The target is a BrnT family toxin from Actinomycetes. The site addressed here spans several strands, the loops adjoining them and one face of a helix.

Target sequence: MHCVCNTLLLVHSEIYWTERSEEHIARHGVDPEEVEDVVFCRPHWFSDGRQGTTLCHGVTRAGRYLLVVLAESAVVPSAWYCATARDMTAAERRLFLKRTS

The starting design is a helical minibinder of 76 residues: SERRETAEVASSLAGHLRLGARRLGMPDLNPLFDRFERAYEAVVDARDDDEEERAFDEAMSTLDEIQRRIEEALAQ

Folding the sequences together gives this model.
Amino acid sequence: MHCVCNTLLLVHSEIYWTERSEEHIARHGVDPEEVEDVVFCRPHWFSDGRQGTTLCHGVTRAGRYLLVVLAESAVVPSAWYCATARDMTAAERRLFLKRTS
Amino acid sequence: SERRETAEVASSLAGHLRLGARRLGMPDLNPLFDRFERAYEAVVDARDDDEEERAFDEAMSTLDEIQRRIEEALAQ
Repeated sequence: MHCVCNTLLLVHSEIYWTERSEEHIARHGVDPEEVEDVVFCRPHWFSDGRQGTTLCHGVTRAGRYLLVVLAESAVVPSAWYCATARDMTAAERRLFLKRTS
Repeated sequence: SERRETAEVASSLAGHLRLGARRLGMPDLNPLFDRFERAYEAVVDARDDDEEERAFDEAMSTLDEIQRRIEEALAQ
């Protein structure tokens, strides 16, 4: 979900995928479509991560609860780079449901 | 552990930054990327908390320097 308000905001409209980033998330059994669901569809929750990253907690269309770690792409302006994606822990899922209910 | 998971994220980010640095024509950053990779491997191979912490601190400080160098180049 993208939100534009009365101030100038940077909008991330896509995720820049590489063979390497797809292989990385495949180690956790996650594919790019699932990450796209989580990042661009509600419900989701964004927060600040380490080293300038952005965390996205969300749910895929199939009901899978993921944590996605994003960074500003160093290659494509106004795109996300997906640093990793994995299933939420039980604790993370409980907090996510509380925050998005 | 939290340090190992954080290091894995840092490793993924470093790989992306290496691609970005290559496209920017910054081969002088390669020693920093190599230093990061060695520090990351040391986190993975660490046998106790002290080794892990030292390697982790080296990896994260190296990544910080890489990010600063790229940000500086983009500001020019």

All structures are computed rather than measured, as is every judgment that an edit strengthens, weakens or preserves binding. At the outset, the binder's first helix runs from target Arg86 and Arg50, across the strand bearing Tyr81 and Ala83, to the loop of Ser73, Ala74 and Val75. Its third helix rests against target Gln51. Each trial edits the best binder so far, called the baseline, and is compared with it.

## Trial 1: Leu13Gly/His16Ile

With Leu13Gly/His16Ile applied, predicted binding is greatly reduced. In the baseline, binder Leu13 only grazes the target, whereas His16 lies among target Tyr16, Tyr81 and the Ser73 loop, hydrogen bonding to Ser73 and the Ala74 backbone. The variant cannot be placed reliably on the target. Isoleucine cannot form those bonds, and glycine may destabilize the helix, but the effects are not separable. Both edits are discarded.

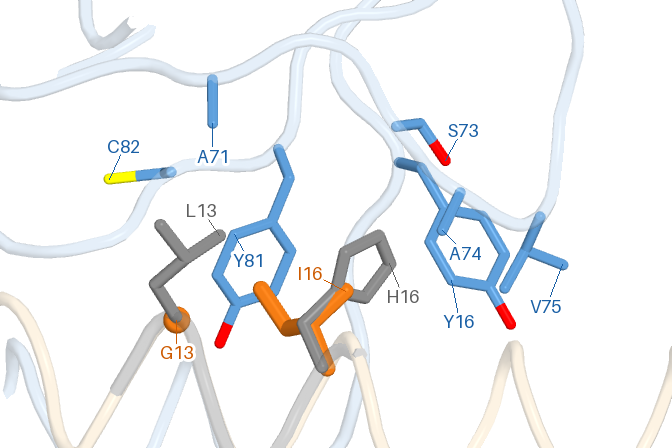
Leu13Gly/His16Ile laid onto the baseline pose near target Tyr16, Ser73 and Tyr81, with old side chains in gray, new ones in orange and target residues in blue. These views use one predicted model apiece and draw its polar contacts as dashes; some don't hold up in repeat predictions, and the text doesn't count them.

## Trial 2: Gly15Asp

Gly15Asp moves the predicted affinity up. Binder Gly15 scarcely reaches target Arg20, but aspartate forms a salt bridge with it and a hydrogen bond to target His24, which binder Ser12 now also contacts. The gain plausibly comes from placing a negative charge opposite a basic part of the target helix. This variant becomes the baseline.

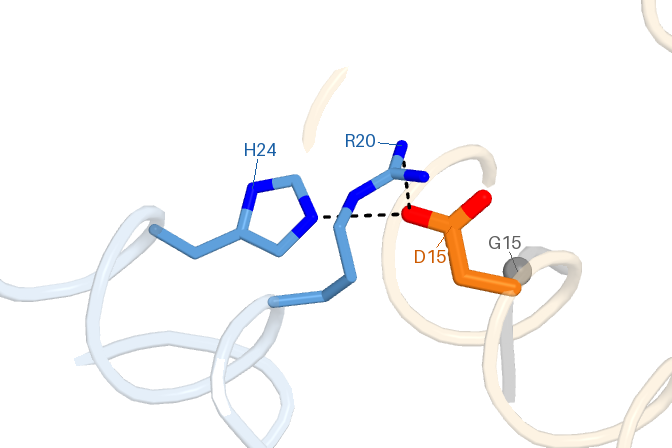
Gly15Asp with target Arg20 and His24.

## Trial 3: Asp15Phe/Leu63Phe

For Asp15Phe/Leu63Phe, the model expects binding to fall sharply. Binder Phe15 lies against target Arg20 without the aspartate's salt bridge or hydrogen bond, and binder Ser12 loses its hold on target His24 and Tyr81. On the third helix, Phe63 meets target Gln51 as leucine did. The lost charge pair is a likely contributor, although neither edit is tested alone. The baseline stands.

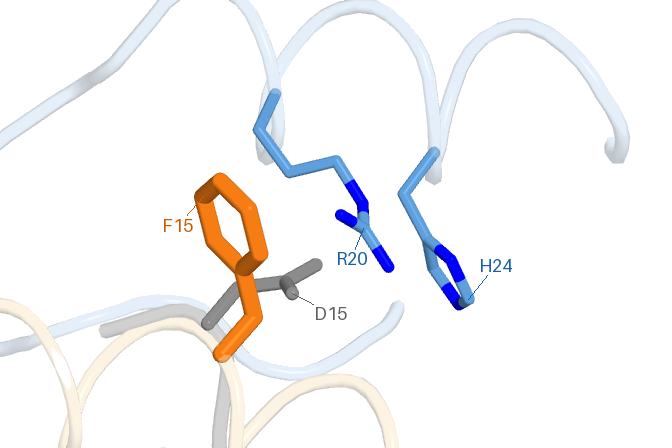
Asp15Phe with target Arg20 and His24.

## Trial 4: Ser12Met

Once Ser12Met is made, the binder is predicted to grip the target more tightly than the baseline does. Serine hydrogen bonds to target Tyr81 and the Ala83 backbone. Methionine gives up those bonds, keeps the packing with target His24 and Ala83, and extends to Arg20 and Ser21. Target Arg20 also gains a hydrogen bond from binder Ser11 and packing from Asp15. A flexible, nonpolar side chain appears to fill the space between the target's helix and strand more effectively. The edit is carried forward.

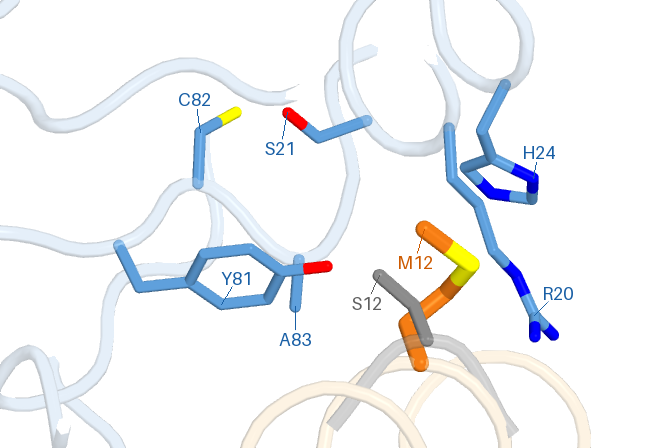
Ser12Met among target Arg20, Ser21, His24, Tyr81 and Ala83.

## Trial 5: Phe56Tyr

With Phe56Tyr applied, binding is expected to be maintained. Either ring at this third-helix position only brushes target Arg50, so the added hydroxyl seems to have little to do. Elsewhere, that arginine gains a salt bridge with binder Glu2 and loses its packing with binder Thr6, to no evident net effect. The edit is not retained.

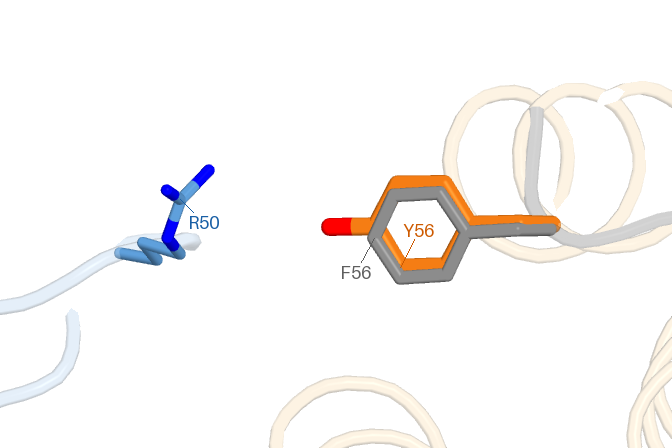
Phe56Tyr beside target Arg50.

## Trial 6: Ser11Ala

Ser11Ala leaves the predicted affinity essentially level. Alanine removes the hydrogen bond to target Arg20 and keeps only marginal contact. That bond appears dispensable, perhaps because binder Asp15 already engages the arginine, or because alanine's preference for helices offsets the loss. The baseline keeps serine.

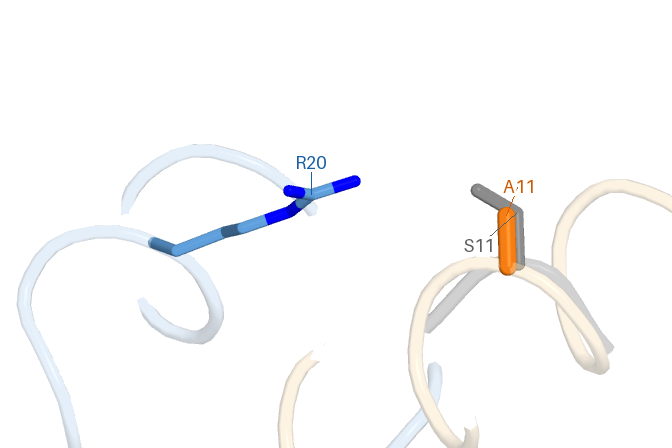
Ser11Ala beside target Arg20.

## Trial 7: Met12Trp

For Met12Trp, the model expects a steep fall in binding. Binder Met12 fits among target Arg20, Ser21, His24 and Ala83, whereas the tryptophan variant yields no dependable bound arrangement. There are thus no new contacts to interpret, but the large, rigid indole probably exceeds a space to which methionine can adapt. Methionine stays.

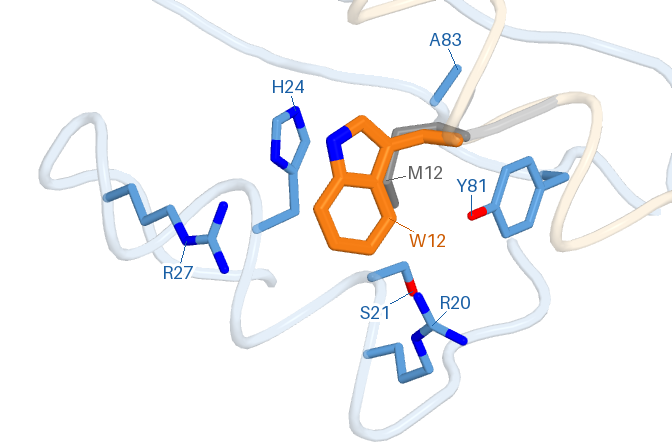
Met12Trp with target Arg20, Ser21, His24, Arg27, Tyr81 and Ala83.

## Trial 8: Val44Met

Once Val44Met is made, the modelled grip is about as tight as the baseline's. The position lies on the binder's second helix, where neither valine nor methionine makes persistent contact with the target. A neutral result is consistent with exchanging nonpolar residues away from the interface, and the edit is set aside.

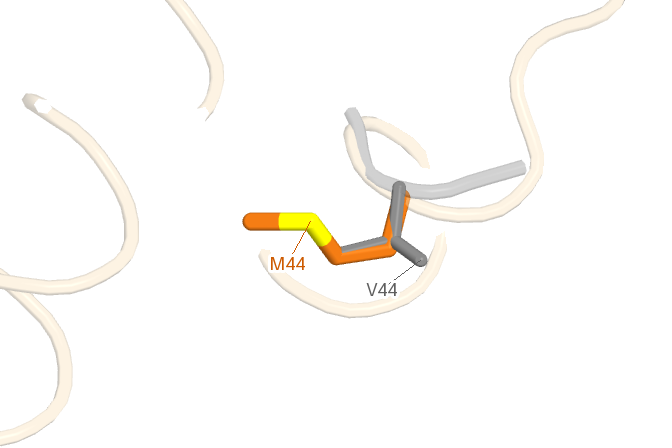
Val44Met, with no target residue near enough to be drawn.

## Trial 9: Glu5Asp/His16Phe

With Glu5Asp/His16Phe applied, computed binding is much weaker, and the binder adopts a different pose. Binder Glu5 forms a salt bridge with target Arg86, but the shorter Asp5 has no lasting partner. Phe16 leaves the histidine's site and lies against target His57, Glu92 and Leu95. Losing polar anchors at two points along the helix may release it from its original position, though the share of each edit is unknown. Neither is kept.

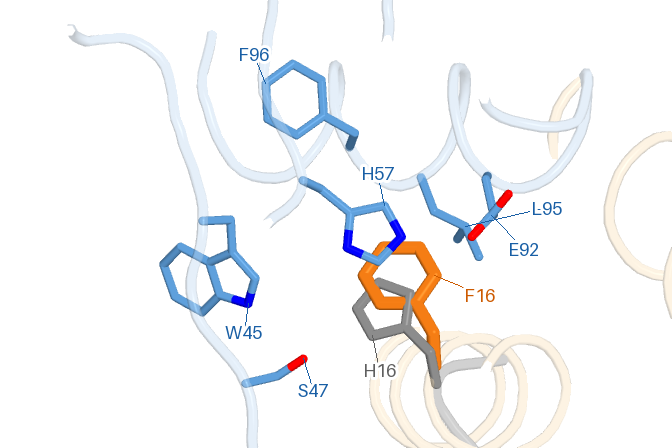
His16Phe near target His57, Glu92 and Leu95, with the old binder laid onto the new pose.

## Trial 10: His16Lys

His16Lys sends the predicted affinity far down. Lysine still contacts target Ala74 and Tyr81 and finds a hydrogen bond to the Glu72 backbone. However, it loses histidine's bonds to target Ser73 and Ala74, along with the packing against Tyr16, Ser73 and Val75. This isolated edit suggests that the site favors a compact ring able to pack and hydrogen bond at once. Histidine remains in the baseline.

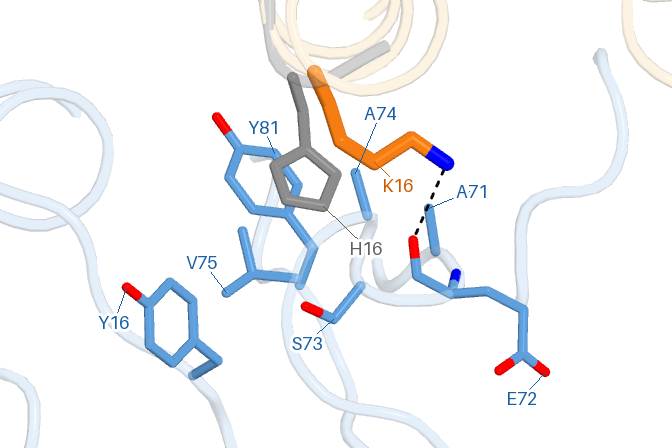
His16Lys with target Tyr16, Glu72, Ser73, Ala74, Val75 and Tyr81.

## Trial 11: Asp15Tyr/Gly20Tyr

For Asp15Tyr/Gly20Tyr, binding is expected to drop severely. Binder Tyr15 keeps contact with target Arg20 but forfeits the salt bridge, while Tyr20 presses against target Ala74, which glycine hardly reached. Binder Ser11 loses its bond to target Arg20, and binder His16 loses its packing with target Tyr16 and its bond to Ser73. Both the missing charge and new bulk beside the loop could be responsible. The pair is rejected.

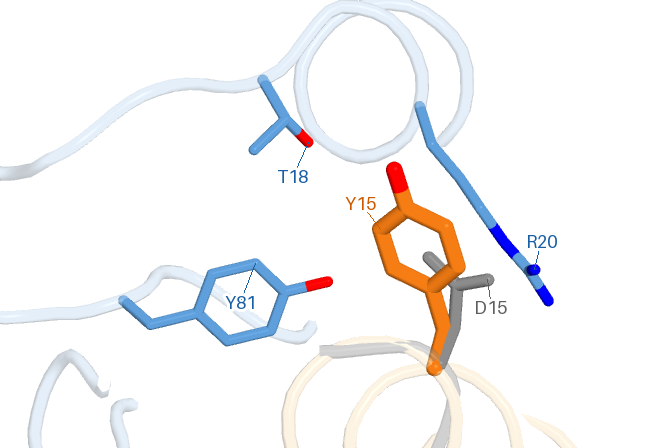
Asp15Tyr with target Thr18, Arg20 and Tyr81.

## Trial 12: Leu19Glu/Arg23Asn

Once Leu19Glu/Arg23Asn is made, the binder is predicted to hold the target more firmly. Binder Leu19 only skims target Val75, whereas glutamate packs against both Val75 and Tyr16 and hydrogen bonds to the tyrosine. Binder Asn23 largely relinquishes arginine's contact with Val75. The glutamate's new interactions offer a plausible explanation, but the improvement can be assigned only to the pair. Both edits enter the baseline.

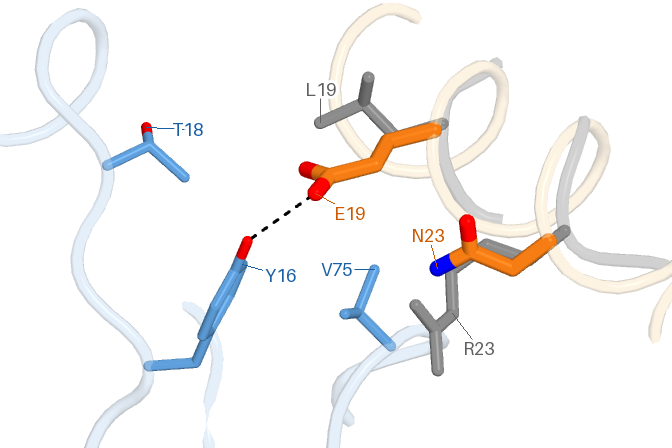
Leu19Glu/Arg23Asn with target Tyr16, Thr18 and Val75.

## Trial 13: Gly20Ala

With Gly20Ala applied, predicted binding is preserved. The added methyl group turns a glancing approach to target Ala74 into packing, and binder Leu74 also comes to rest on that residue. There seems to be room for a small side chain, although the extra contacts bring no clear benefit. The baseline retains glycine.

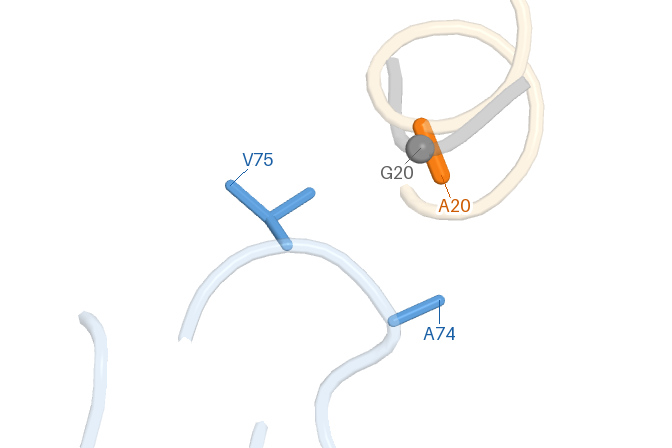
Gly20Ala beside target Ala74 and Val75.

## Trial 14: Leu13Tyr

Leu13Tyr brings the computed affinity down. In the current baseline, binder Leu13 sits against target Ala83. Tyrosine meets target Ala71 instead, and the salt bridge between binder Glu5 and target Arg86 disappears. The larger ring may shift the seating of the first helix on the strands. Leucine is kept.

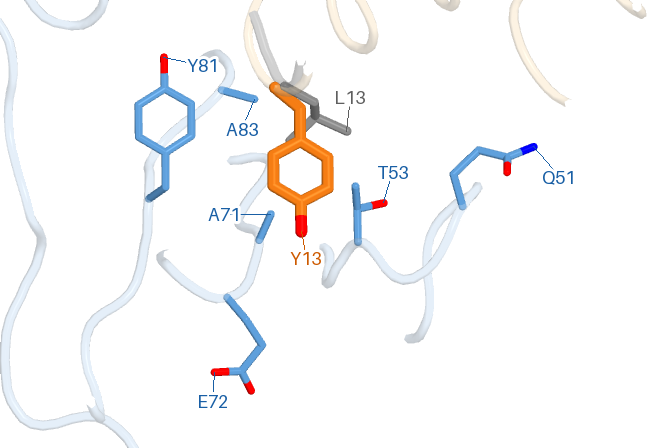
Leu13Tyr with target Gln51, Thr53, Ala71, Tyr81 and Ala83.

## Trial 15: Met12His/Met60Gln

For Met12His/Met60Gln, the model expects a large loss of binding. Binder His12 packs with target His24 and Ala83 and hydrogen bonds to both, but lacks methionine's reach to Arg20 and Ser21. Target Arg20 also loses its bond from binder Ser11 and its packing with Asp15. Binder Gln60 contacts target Gln51 as methionine did. Polar bonds may be a poor substitute for packing at position 12, although a cost at position 60 cannot be excluded. Neither edit is adopted.

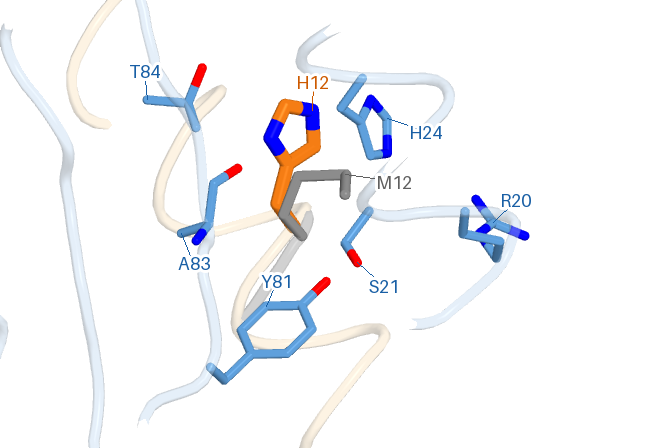
Met12His with target Arg20, Ser21, His24 and Ala83.

## Trial 16: Glu71Lys

Once Glu71Lys is made, the binder is expected to grip about as tightly as before. Neither side chain at this third-helix position engages the target consistently, which probably explains why reversing the charge matters so little. The baseline is unchanged.

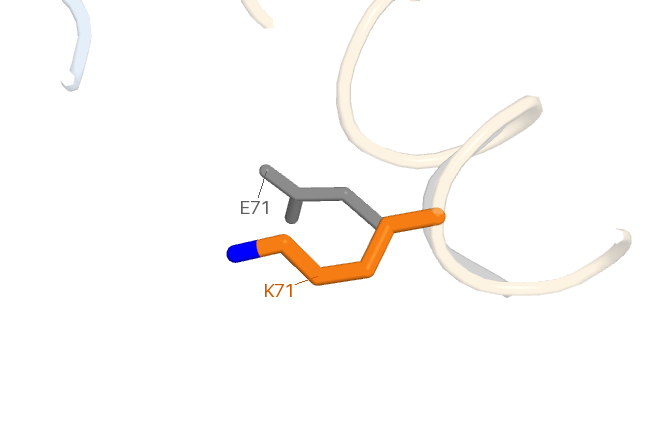
Glu71Lys, with no target residue close enough to be shown.

## The final design

The best design overall is that of trial 12, which carries Ser12Met/Gly15Asp/Leu19Glu/Arg23Asn. Its predicted binding is far better than that of the starting design, and its interface is modelled with confidence.

Final sequence: SERRETAEVASMLADHLREGARNLGMPDLNPLFDRFERAYEAVVDARDDDEEERAFDEAMSTLDEIQRRIEEALAQ

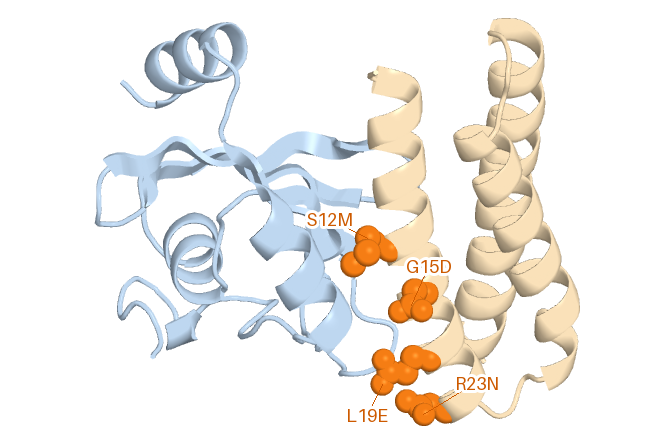
The final complex, with the target in pale blue, the binder in pale orange and side chains that differ from the start as orange spheres.

The predictions favor an interface carried mainly by the binder's first helix. Position 12 is best served by flexible, nonpolar methionine between the target helix and Ala83, and position 15 by an acidic residue facing target Arg20. Position 16 calls for histidine, which both packs and hydrogen bonds at the target's Ser73 loop. Glutamate at position 19, reaching target Tyr16, is favored in combination with asparagine at 23, and leucine suits position 13 over target Ala83.

Around this core, binder Glu5 and Glu8 form salt bridges with target Arg86 and Arg27, respectively, while binder Met60, Leu63, Asp64 and Gln67 surround target Gln51. The individual value of these supporting contacts is untested. The edits tried singly at binder positions 11, 20, 44, 56 and 71 make little predicted difference.

The predictions argue against tryptophan at binder position 12, tyrosine at 13 and lysine at 16. On the less direct evidence of paired edits, they also discourage histidine at 12, nonpolar replacements for His16, and trading the charge of Asp15 for an aromatic ring.